# Side-chain changes in a minibinder against enoyl-CoA hydratase

The target was enoyl-CoA hydratase from Actinomycetes.

Target sequence: MRTINGIDEFESLIGQELGSSEWLTMDQDAINAFADVTGDHQWIHVDEERAAEGPYGATIVHGFFTLALIPKFSSEVFTIEGVAIRVNYGLNKVRFLQPVVVGSRLRGKVEVKDVIRGEKGTQVILKQTIEIDGQERPACIAEVVTLLVE

Starting binder sequence: GGNGSMTLAEAWKKFFKIQNEHDEAAYDLFQEKGFDADELGAKIDAKYAEKLEDLAEELAENLTEEDFKAFTAVKFI

Modelled complex:
């Protein structure tokens, strides 16, 4: 866990990796909960018996679930102090790069791509990589934009 | 409705081969240039979209009607 003190420190970290989260095991109960909340009950995600005979040999995590974990993983990597307001402003780009079979372990790696000062606050752009334990290619890569107001 | 010369399992394998190659090319570009290579990224995406169009035509011709419906009902990811 890293504490970042204000926007000036963020600027000093441009191009640097802030760290990685703890590993999270993606069990079937978590996948089913995400399916229930989002309404995506496709057999590739929730039907263990059919998926075992399917193309992946097991159920797989929803692609959007891997993206949705970014706030959890990011919170394990760093905190921000010295600002009054923090807004999840959005995403510039997202790419899903491979399926995640049930039982896989995921973590988030966070890098500072850019810090853009503006009239209405400062945008911090973070490169977020959702890594799969034991695999070179990640599940998901994203540019996440956070608006900071002092 | 095709003639059934292809199984659903064979269709999955063909699809995932294309998707894995696409994902590998996309990640290689990302490692080299990040998200800042829009023109080259679009060319990679177009190449693999063409392969999927060809595959869709092959599936329509060679899967049974039932297997074709099963294949097309799934959104991958």
């Amino acid at each position: 866990m890293r504490t970042i003190n204000g926007i000036d420190e963020f600027e000093s970290l441009i191009g640097q990796e802030l760290g990685s989260s703890e590993w999270l095991t993606m069990d079937q109960d978590a996948i089913n909960a995400f399916a229930d909340v989002t309404g995506d009950h496709q057999w590739i995600h929730v039907d263990e018996e059919r998926a075992a005979e399917g193309p992946y040999g097991a159920t797989i995590v929803h692609g959007f679930f891997t993206l949705a974990l970014i706030p959890k993983f990011s919170s394990e990597v760093f905190t921000i102090e010295g600002v009054a307001i923090r807004v999840n402003y959005g995403l510039n780009k997202v790419r899903f790069l491979q399926p995640v079979v049930v039982g896989s372990r995921l973590r988030g790696k966070v890098e500072v791509k850019d810090v853009i000062r503006g009239e209405k606050g400062t945008q911090v752009i973070l490169k977020q990589t959702i890594e799969i334990d034991g695999q070179e290619r990640p599940a998901c890569i994203a540019e996440v934009v956070t608006l900071l107001v002092e | 409705g095709g003639n059934g010369s292809m199984t659903l399992a064979e269709a999955w394998k063909k699809f995932f081969k294309i998707q894995n190659e696409h994902d590998e090319a996309a990640y290689d570009l990302f490692q080299e240039k990040g998200f800042d290579a829009d023109e080259l990224g679009a060319k990679i995406d177009a190449k693999y979209a063409e392969k999927l169009e060809d595959l869709a035509e092959e599936l329509a011709e060679n899967l049974t009607e039932e297997d074709f419906k099963a294949f097309t009902a799934v959104k991958f990811i």

Nothing here was measured in an experiment: all structures and effects on binding were predicted by computation.

## Step 1: G41E

With G41E, in the binder's second helix, computed binding went up relative to the starting design. Glycine had made no lasting contact, whereas glutamate formed salt bridges with the target's Lys93 and Arg95. Pairing an acid with these basic strand residues probably explained the gain, even though binder Phe35 lost a backbone hydrogen bond to Lys93. G41E was carried forward.

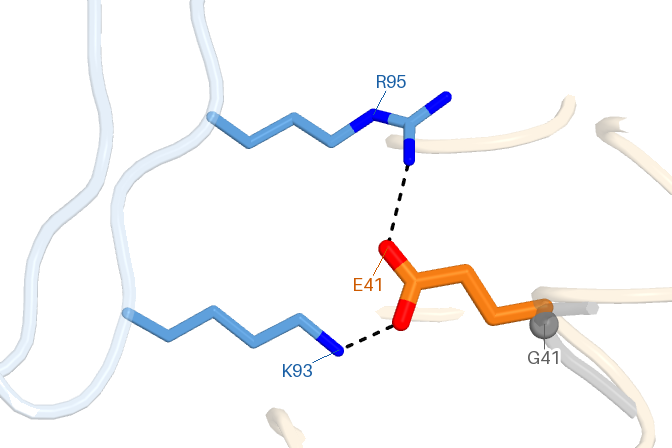
G41E beside target Lys93 and Arg95, with the old side chain gray, the new one orange and target residues blue. In every panel, a dashed line is a polar contact in that particular model; only those that persist from model to model count as bonds in the text.

## Step 2: Y27W

Y27W, in the binder's first helix, left computed binding about level with the best design so far. Like tyrosine, tryptophan rested against the target's loop residues Leu97, Arg137 and Pro138. The larger ring found no new partner and apparently offered no advantage, so tyrosine stayed.

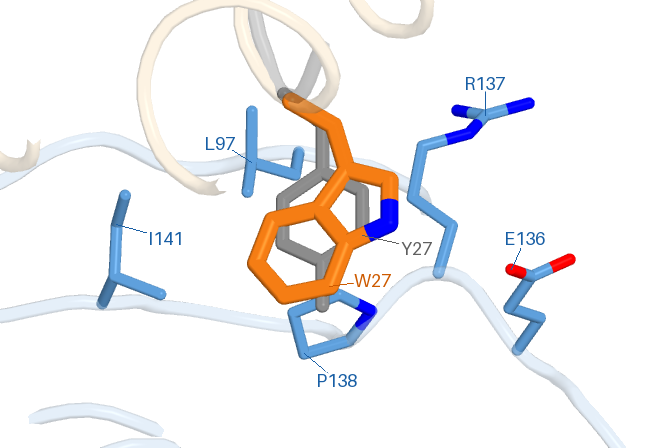
Y27W with target Leu97, Arg137, Pro138 and their neighbours.

## Step 3: F35Q

The variant with the loop change F35Q was expected to be a weaker binder. Phenylalanine had lain across the target's Lys93, Ile141, Ala142 and Glu143. Glutamine made a backbone hydrogen bond to Lys93 but packed only against Ile141, suggesting that a flexible polar side chain could not replace the ring's broad nonpolar face. The change was dropped.

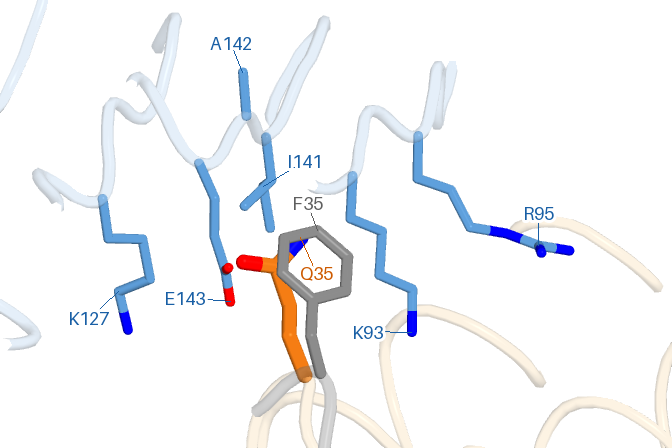
F35Q among target residues including Lys93, Ile141, Ala142 and Glu143.

## Step 4: W12F

Computed binding hardly moved with W12F, in the first helix. Tryptophan had leaned on the target's Pro55, and phenylalanine touched both Pro55 and Trp43. A smaller aromatic ring seemed sufficient here, but it brought no clear benefit and was not kept.

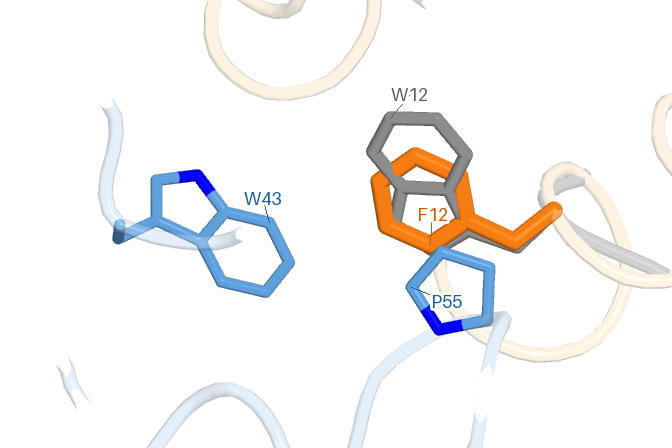
W12F next to target Trp43 and Pro55.

## Step 5: Y27L and D36M

Combining Y27L in the first helix with D36M in the loop sent computed binding sharply down. Binder Tyr27 had contacted the target's Leu97, Arg137 and Pro138, while binder Asp36 had formed a salt bridge with target Lys113. The variant could not be placed reliably on the target, so its contacts were unknown. Losing the ring, the charge or both could have been responsible, and neither change was kept.

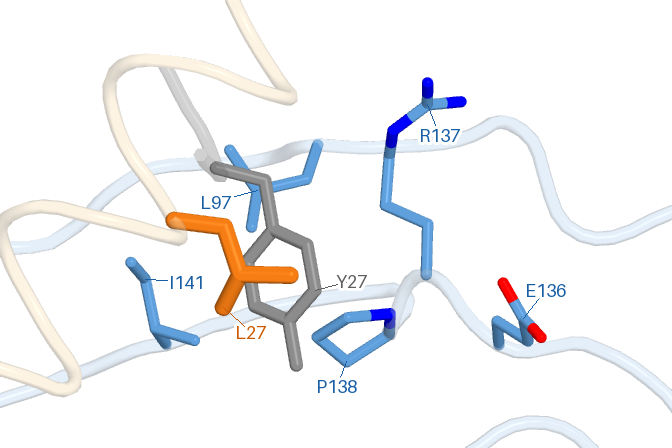
Y27L with target Leu97, Glu136, Arg137, Pro138 and Ile141.

## Step 6: N20G

N20G, in the first helix, made little difference to computed binding. Asparagine had formed a hydrogen bond with the target's Arg137, which glycine only grazed. That bond therefore seemed to contribute little, perhaps because water can satisfy such polar groups about as well. Asparagine was retained.

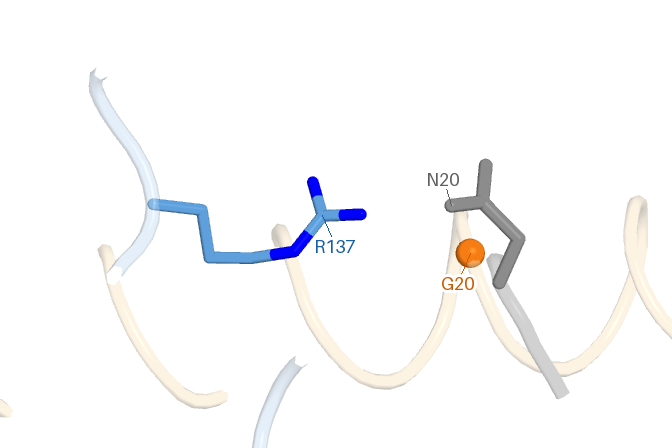
N20G beside target Arg137.

## Step 7: F35S

Computed binding went down with the loop change F35S. Serine gave up phenylalanine's packing against the target's Lys93, Ile141, Ala142 and Glu143, and made only glancing contact with Lys113. As with glutamine, the likely cost was poorer coverage of this strand surface. The change was set aside.

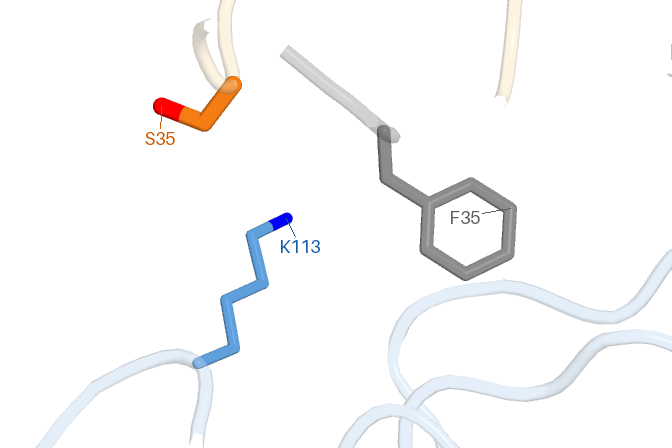
F35S near target Lys113, with the old binder laid onto the new pose.

## Step 8: F35H

F35H, at the same loop position, was also expected to give a weaker binder. No dependable model of the complex emerged, so histidine's contacts could not be compared with phenylalanine's. Histidine is aromatic but smaller and more polar, which suggested that a ring alone was not enough. The binder kept Phe35.

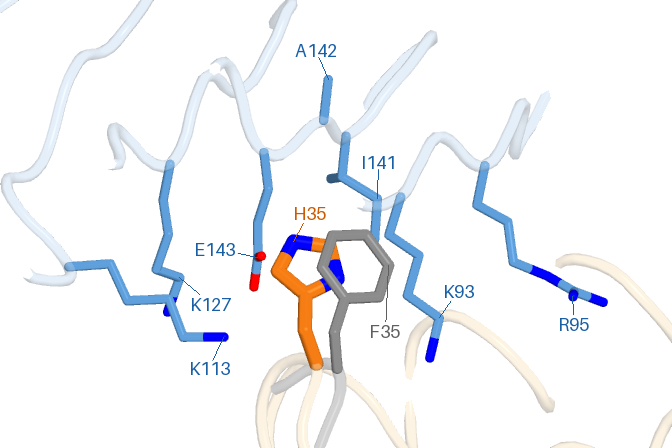
F35H with target residues including Lys93, Lys113, Ile141 and Glu143.

## Step 9: D23L

With D23L, in the first helix, the design was expected to be a much stronger binder. Aspartate and leucine both sat against the target's Leu97 and Arg137, so the partners were unchanged. Leucine probably suited Leu97 and the hydrocarbon stretch of Arg137 better, and avoided the cost of stripping water from a charged group.

Elsewhere, binder Trp12 gained contact with target Trp43, and binder Gln19 formed a hydrogen bond with target Tyr56. The binder's His22, Ala26 and Asp45 all lost their interactions with target Arg95, evidently an affordable loss. D23L was carried forward.

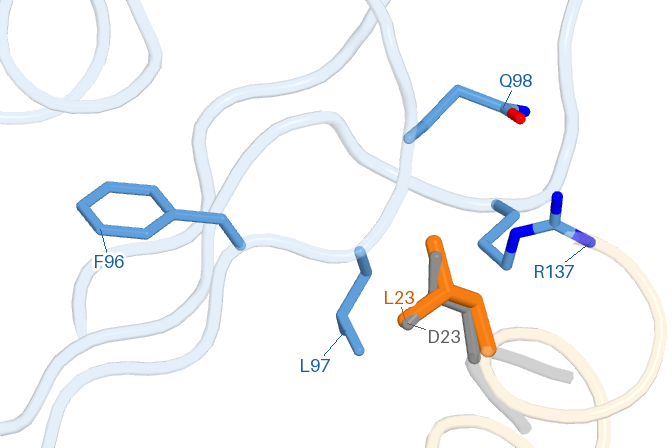
D23L among target Phe96, Leu97, Gln98 and Arg137.

## Step 10: D38P and E41A

Together, D38P and E41A in the second helix lowered computed binding relative to the best design so far. Binder Asp38 had formed a salt bridge with target Lys93, and binder Glu41 with both Lys93 and Arg95. Proline scarcely reached Lys93, and alanine had no consistent partner. The lost charge pairing was a plausible cause, although proline can also disturb a helix. The two effects could not be separated, and both changes were dropped.

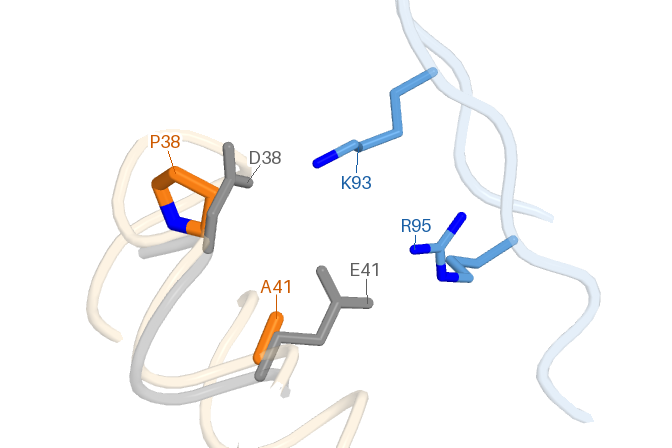
E41A and D38P beside target Lys93 and Arg95.

## Step 11: W12F and F16R

The first-helix pair W12F and F16R left computed binding essentially unchanged. Binder Phe12 kept tryptophan's contacts with the target's Trp43, Gly54 and Pro55. At binder position 16, phenylalanine had touched target Tyr56, and arginine reached Pro55 as well. Binder Ile77 also gained a backbone hydrogen bond to Tyr56. These additions brought no evident benefit, and the pair was not adopted.

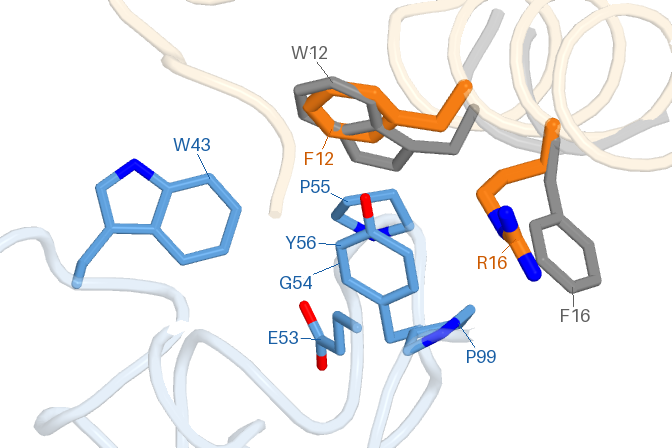
W12F and F16R with target residues including Trp43, Gly54, Pro55 and Tyr56.

## Step 12: A26W and F35I

A design carrying A26W in the first helix and F35I in the loop was expected to be a weaker binder. Alanine had only brushed target Leu97, whereas tryptophan pressed against Leu97 and Arg95. Isoleucine kept most of phenylalanine's partners and added a backbone hydrogen bond to target Lys93, but lost Ala142.

Nearby, binder Phe30 shifted from the target's Lys127 and Ile141 to Arg95 and Leu97. Tryptophan's bulk or the loss of the flat ring at position 35 may have worsened the fit. Neither change was kept.

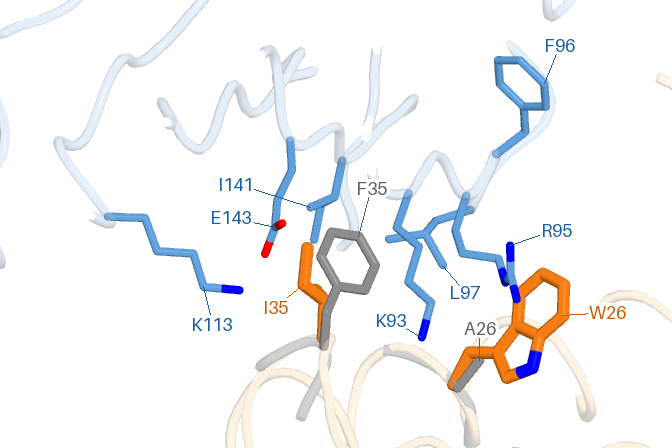
F35I and A26W among target residues including Lys93, Arg95, Leu97 and Ile141.

## Step 13: N20E and D36E

Computed binding fell when N20E in the first helix was paired with D36E in the loop. At binder position 20, a hydrogen bond to target Arg137 became a salt bridge. Binder Glu36 preserved the salt bridge with target Lys113, but its longer side chain lay close to the target's Glu143. Repulsion between those acids may have outweighed any gain, though neither change was tested alone. The pair was discarded.

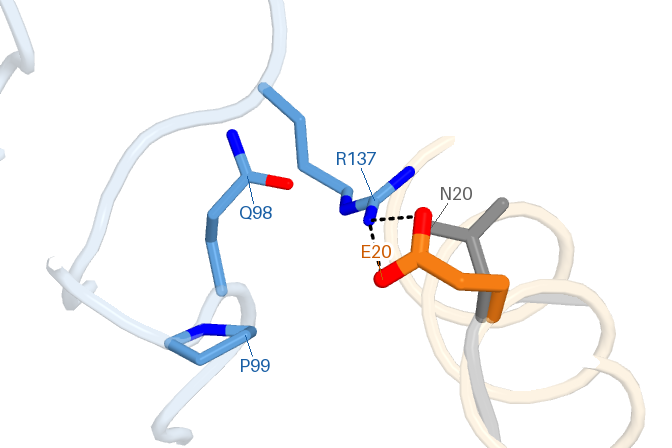
N20E near target Gln98, Pro99 and Arg137.

## Step 14: Y27R

Y27R, in the first helix, was expected to make a far weaker binder. Tyrosine had nestled against the target's Leu97, Arg137 and Pro138, but the arginine variant's placement was too uncertain to interpret. Removing the ring and bringing a positive charge near Arg137 were both plausible costs. Tyrosine remained.

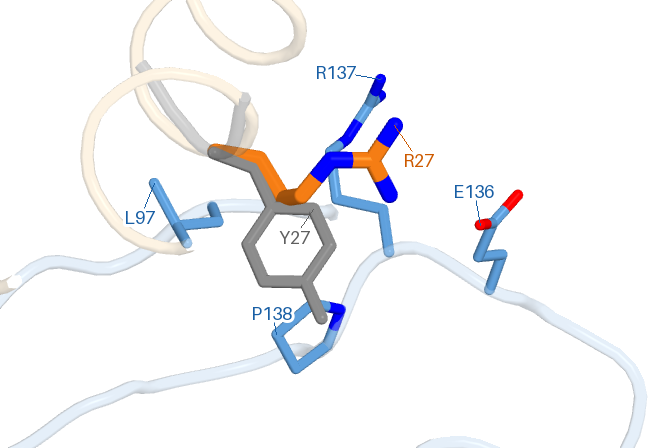
Y27R with target Leu97, Glu136, Arg137 and Pro138.

## Step 15: W12Y

With W12Y, in the first helix, computed binding held roughly steady. Tyrosine met the same target residues as tryptophan: Trp43, Gly54 and Pro55. Taken with the phenylalanine variants, this suggested that any of these three rings could serve. Tryptophan was left in place.

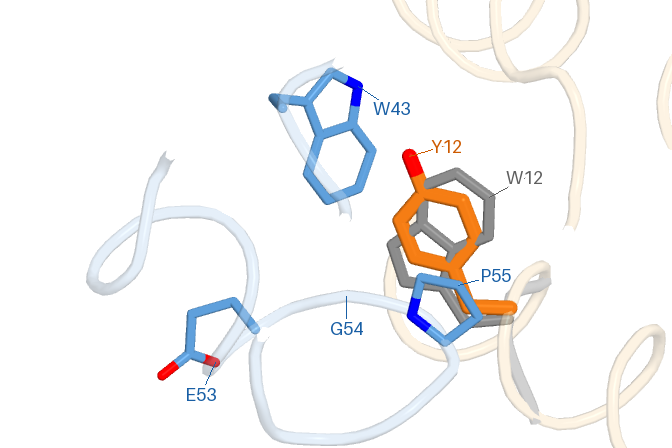
W12Y beside target Trp43, Glu53, Gly54 and Pro55.

## Step 16: F16R and E24Q

Computed binding went up with F16R and E24Q, both in the first helix. Arginine again extended phenylalanine's contact with target Tyr56 to Pro55, and binder Ile77 again gained its backbone hydrogen bond to Tyr56. Binder Glu24 had hardly engaged target Arg137, whereas glutamine packed against it and formed a hydrogen bond.

Because F16R had made little difference alongside W12F, E24Q may have mattered here, but no variant isolated it. Both changes were carried forward.

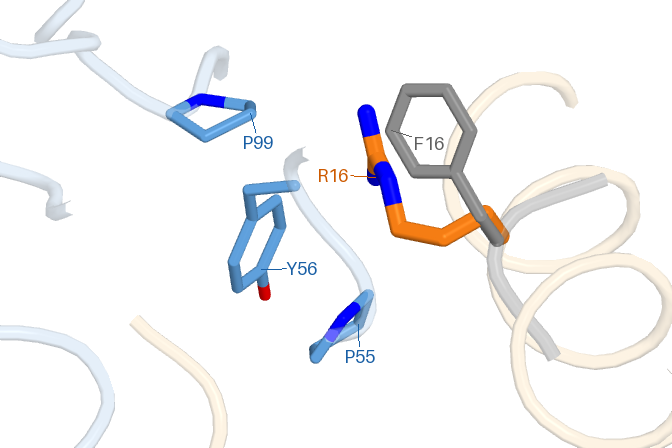
F16R next to target Pro55, Tyr56 and Pro99.

## Step 17: N20E and A26I

Adding N20E and A26I to the first helix was expected to give a stronger binder than the best design so far. Glutamate replaced asparagine's hydrogen bond to target Arg137 with a salt bridge, and isoleucine settled against target Leu97, which alanine had only skimmed. Binder Tyr27 lost contact with Leu97 but gained a hydrogen bond to the backbone of target Glu136.

N20E had also been part of the unfavorable pair in step 13, so its companion change or the surrounding sequence apparently mattered. Both changes were kept, with their separate contributions unresolved.

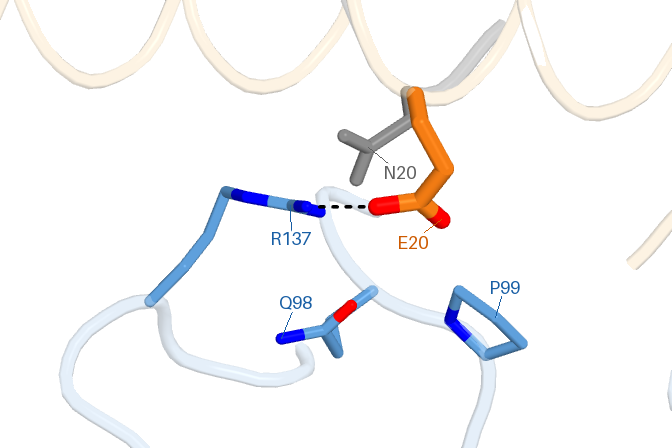
N20E with target Gln98, Pro99 and Arg137.

## The resulting design and what the target favored

The best design overall carried F16R, N20E, D23L, E24Q, A26I and G41E, and was expected to be a much stronger binder than the starting design. Its interface was modelled with confidence.

Final binder sequence: GGNGSMTLAEAWKKFRKIQEEHLQAIYDLFQEKGFDADELEAKIDAKYAEKLEDLAEELAENLTEEDFKAFTAVKFI

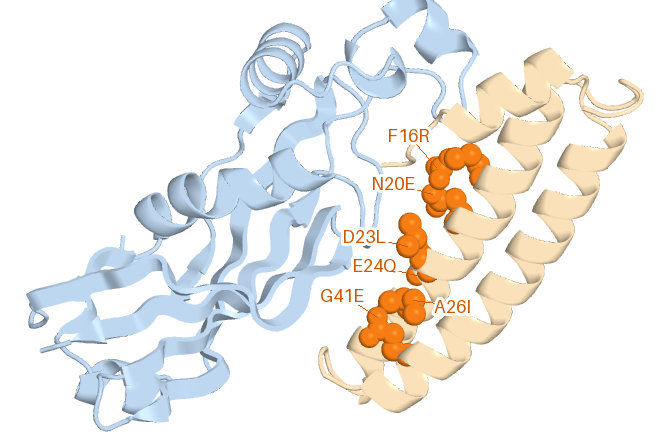
The whole final complex, with the target pale blue, the binder pale orange and side chains that differ from the start as orange spheres.

The predictions favored nonpolar packing around the target's Leu97, Pro138 and Ile141. Leucine at binder position 23 gave the clearest gain, and isoleucine at 26 belonged to a favorable pair. Position 27 appeared to need a large aromatic ring, either tyrosine or tryptophan, while phenylalanine outperformed every replacement at 35. Position 12, facing target Trp43 and Pro55, accepted each ring tried.

Around this packing, the predictions favored acids facing the target's basic residues: binder Glu41 against Lys93 and Arg95 and, on evidence from paired changes only, binder Asp38 against Lys93 and binder Asp36 against Lys113. The binder's Glu20 and Gln24 near target Arg137, and its Arg16 near target Tyr56, were likewise favored only in combination.

The predictions argued against aspartate at binder position 23, nonaromatic residues at 27 and small or polar residues at 35. More tentatively, they disfavored removing the acids at 38 and 41, or lengthening the acid at 36 toward the target's Glu143.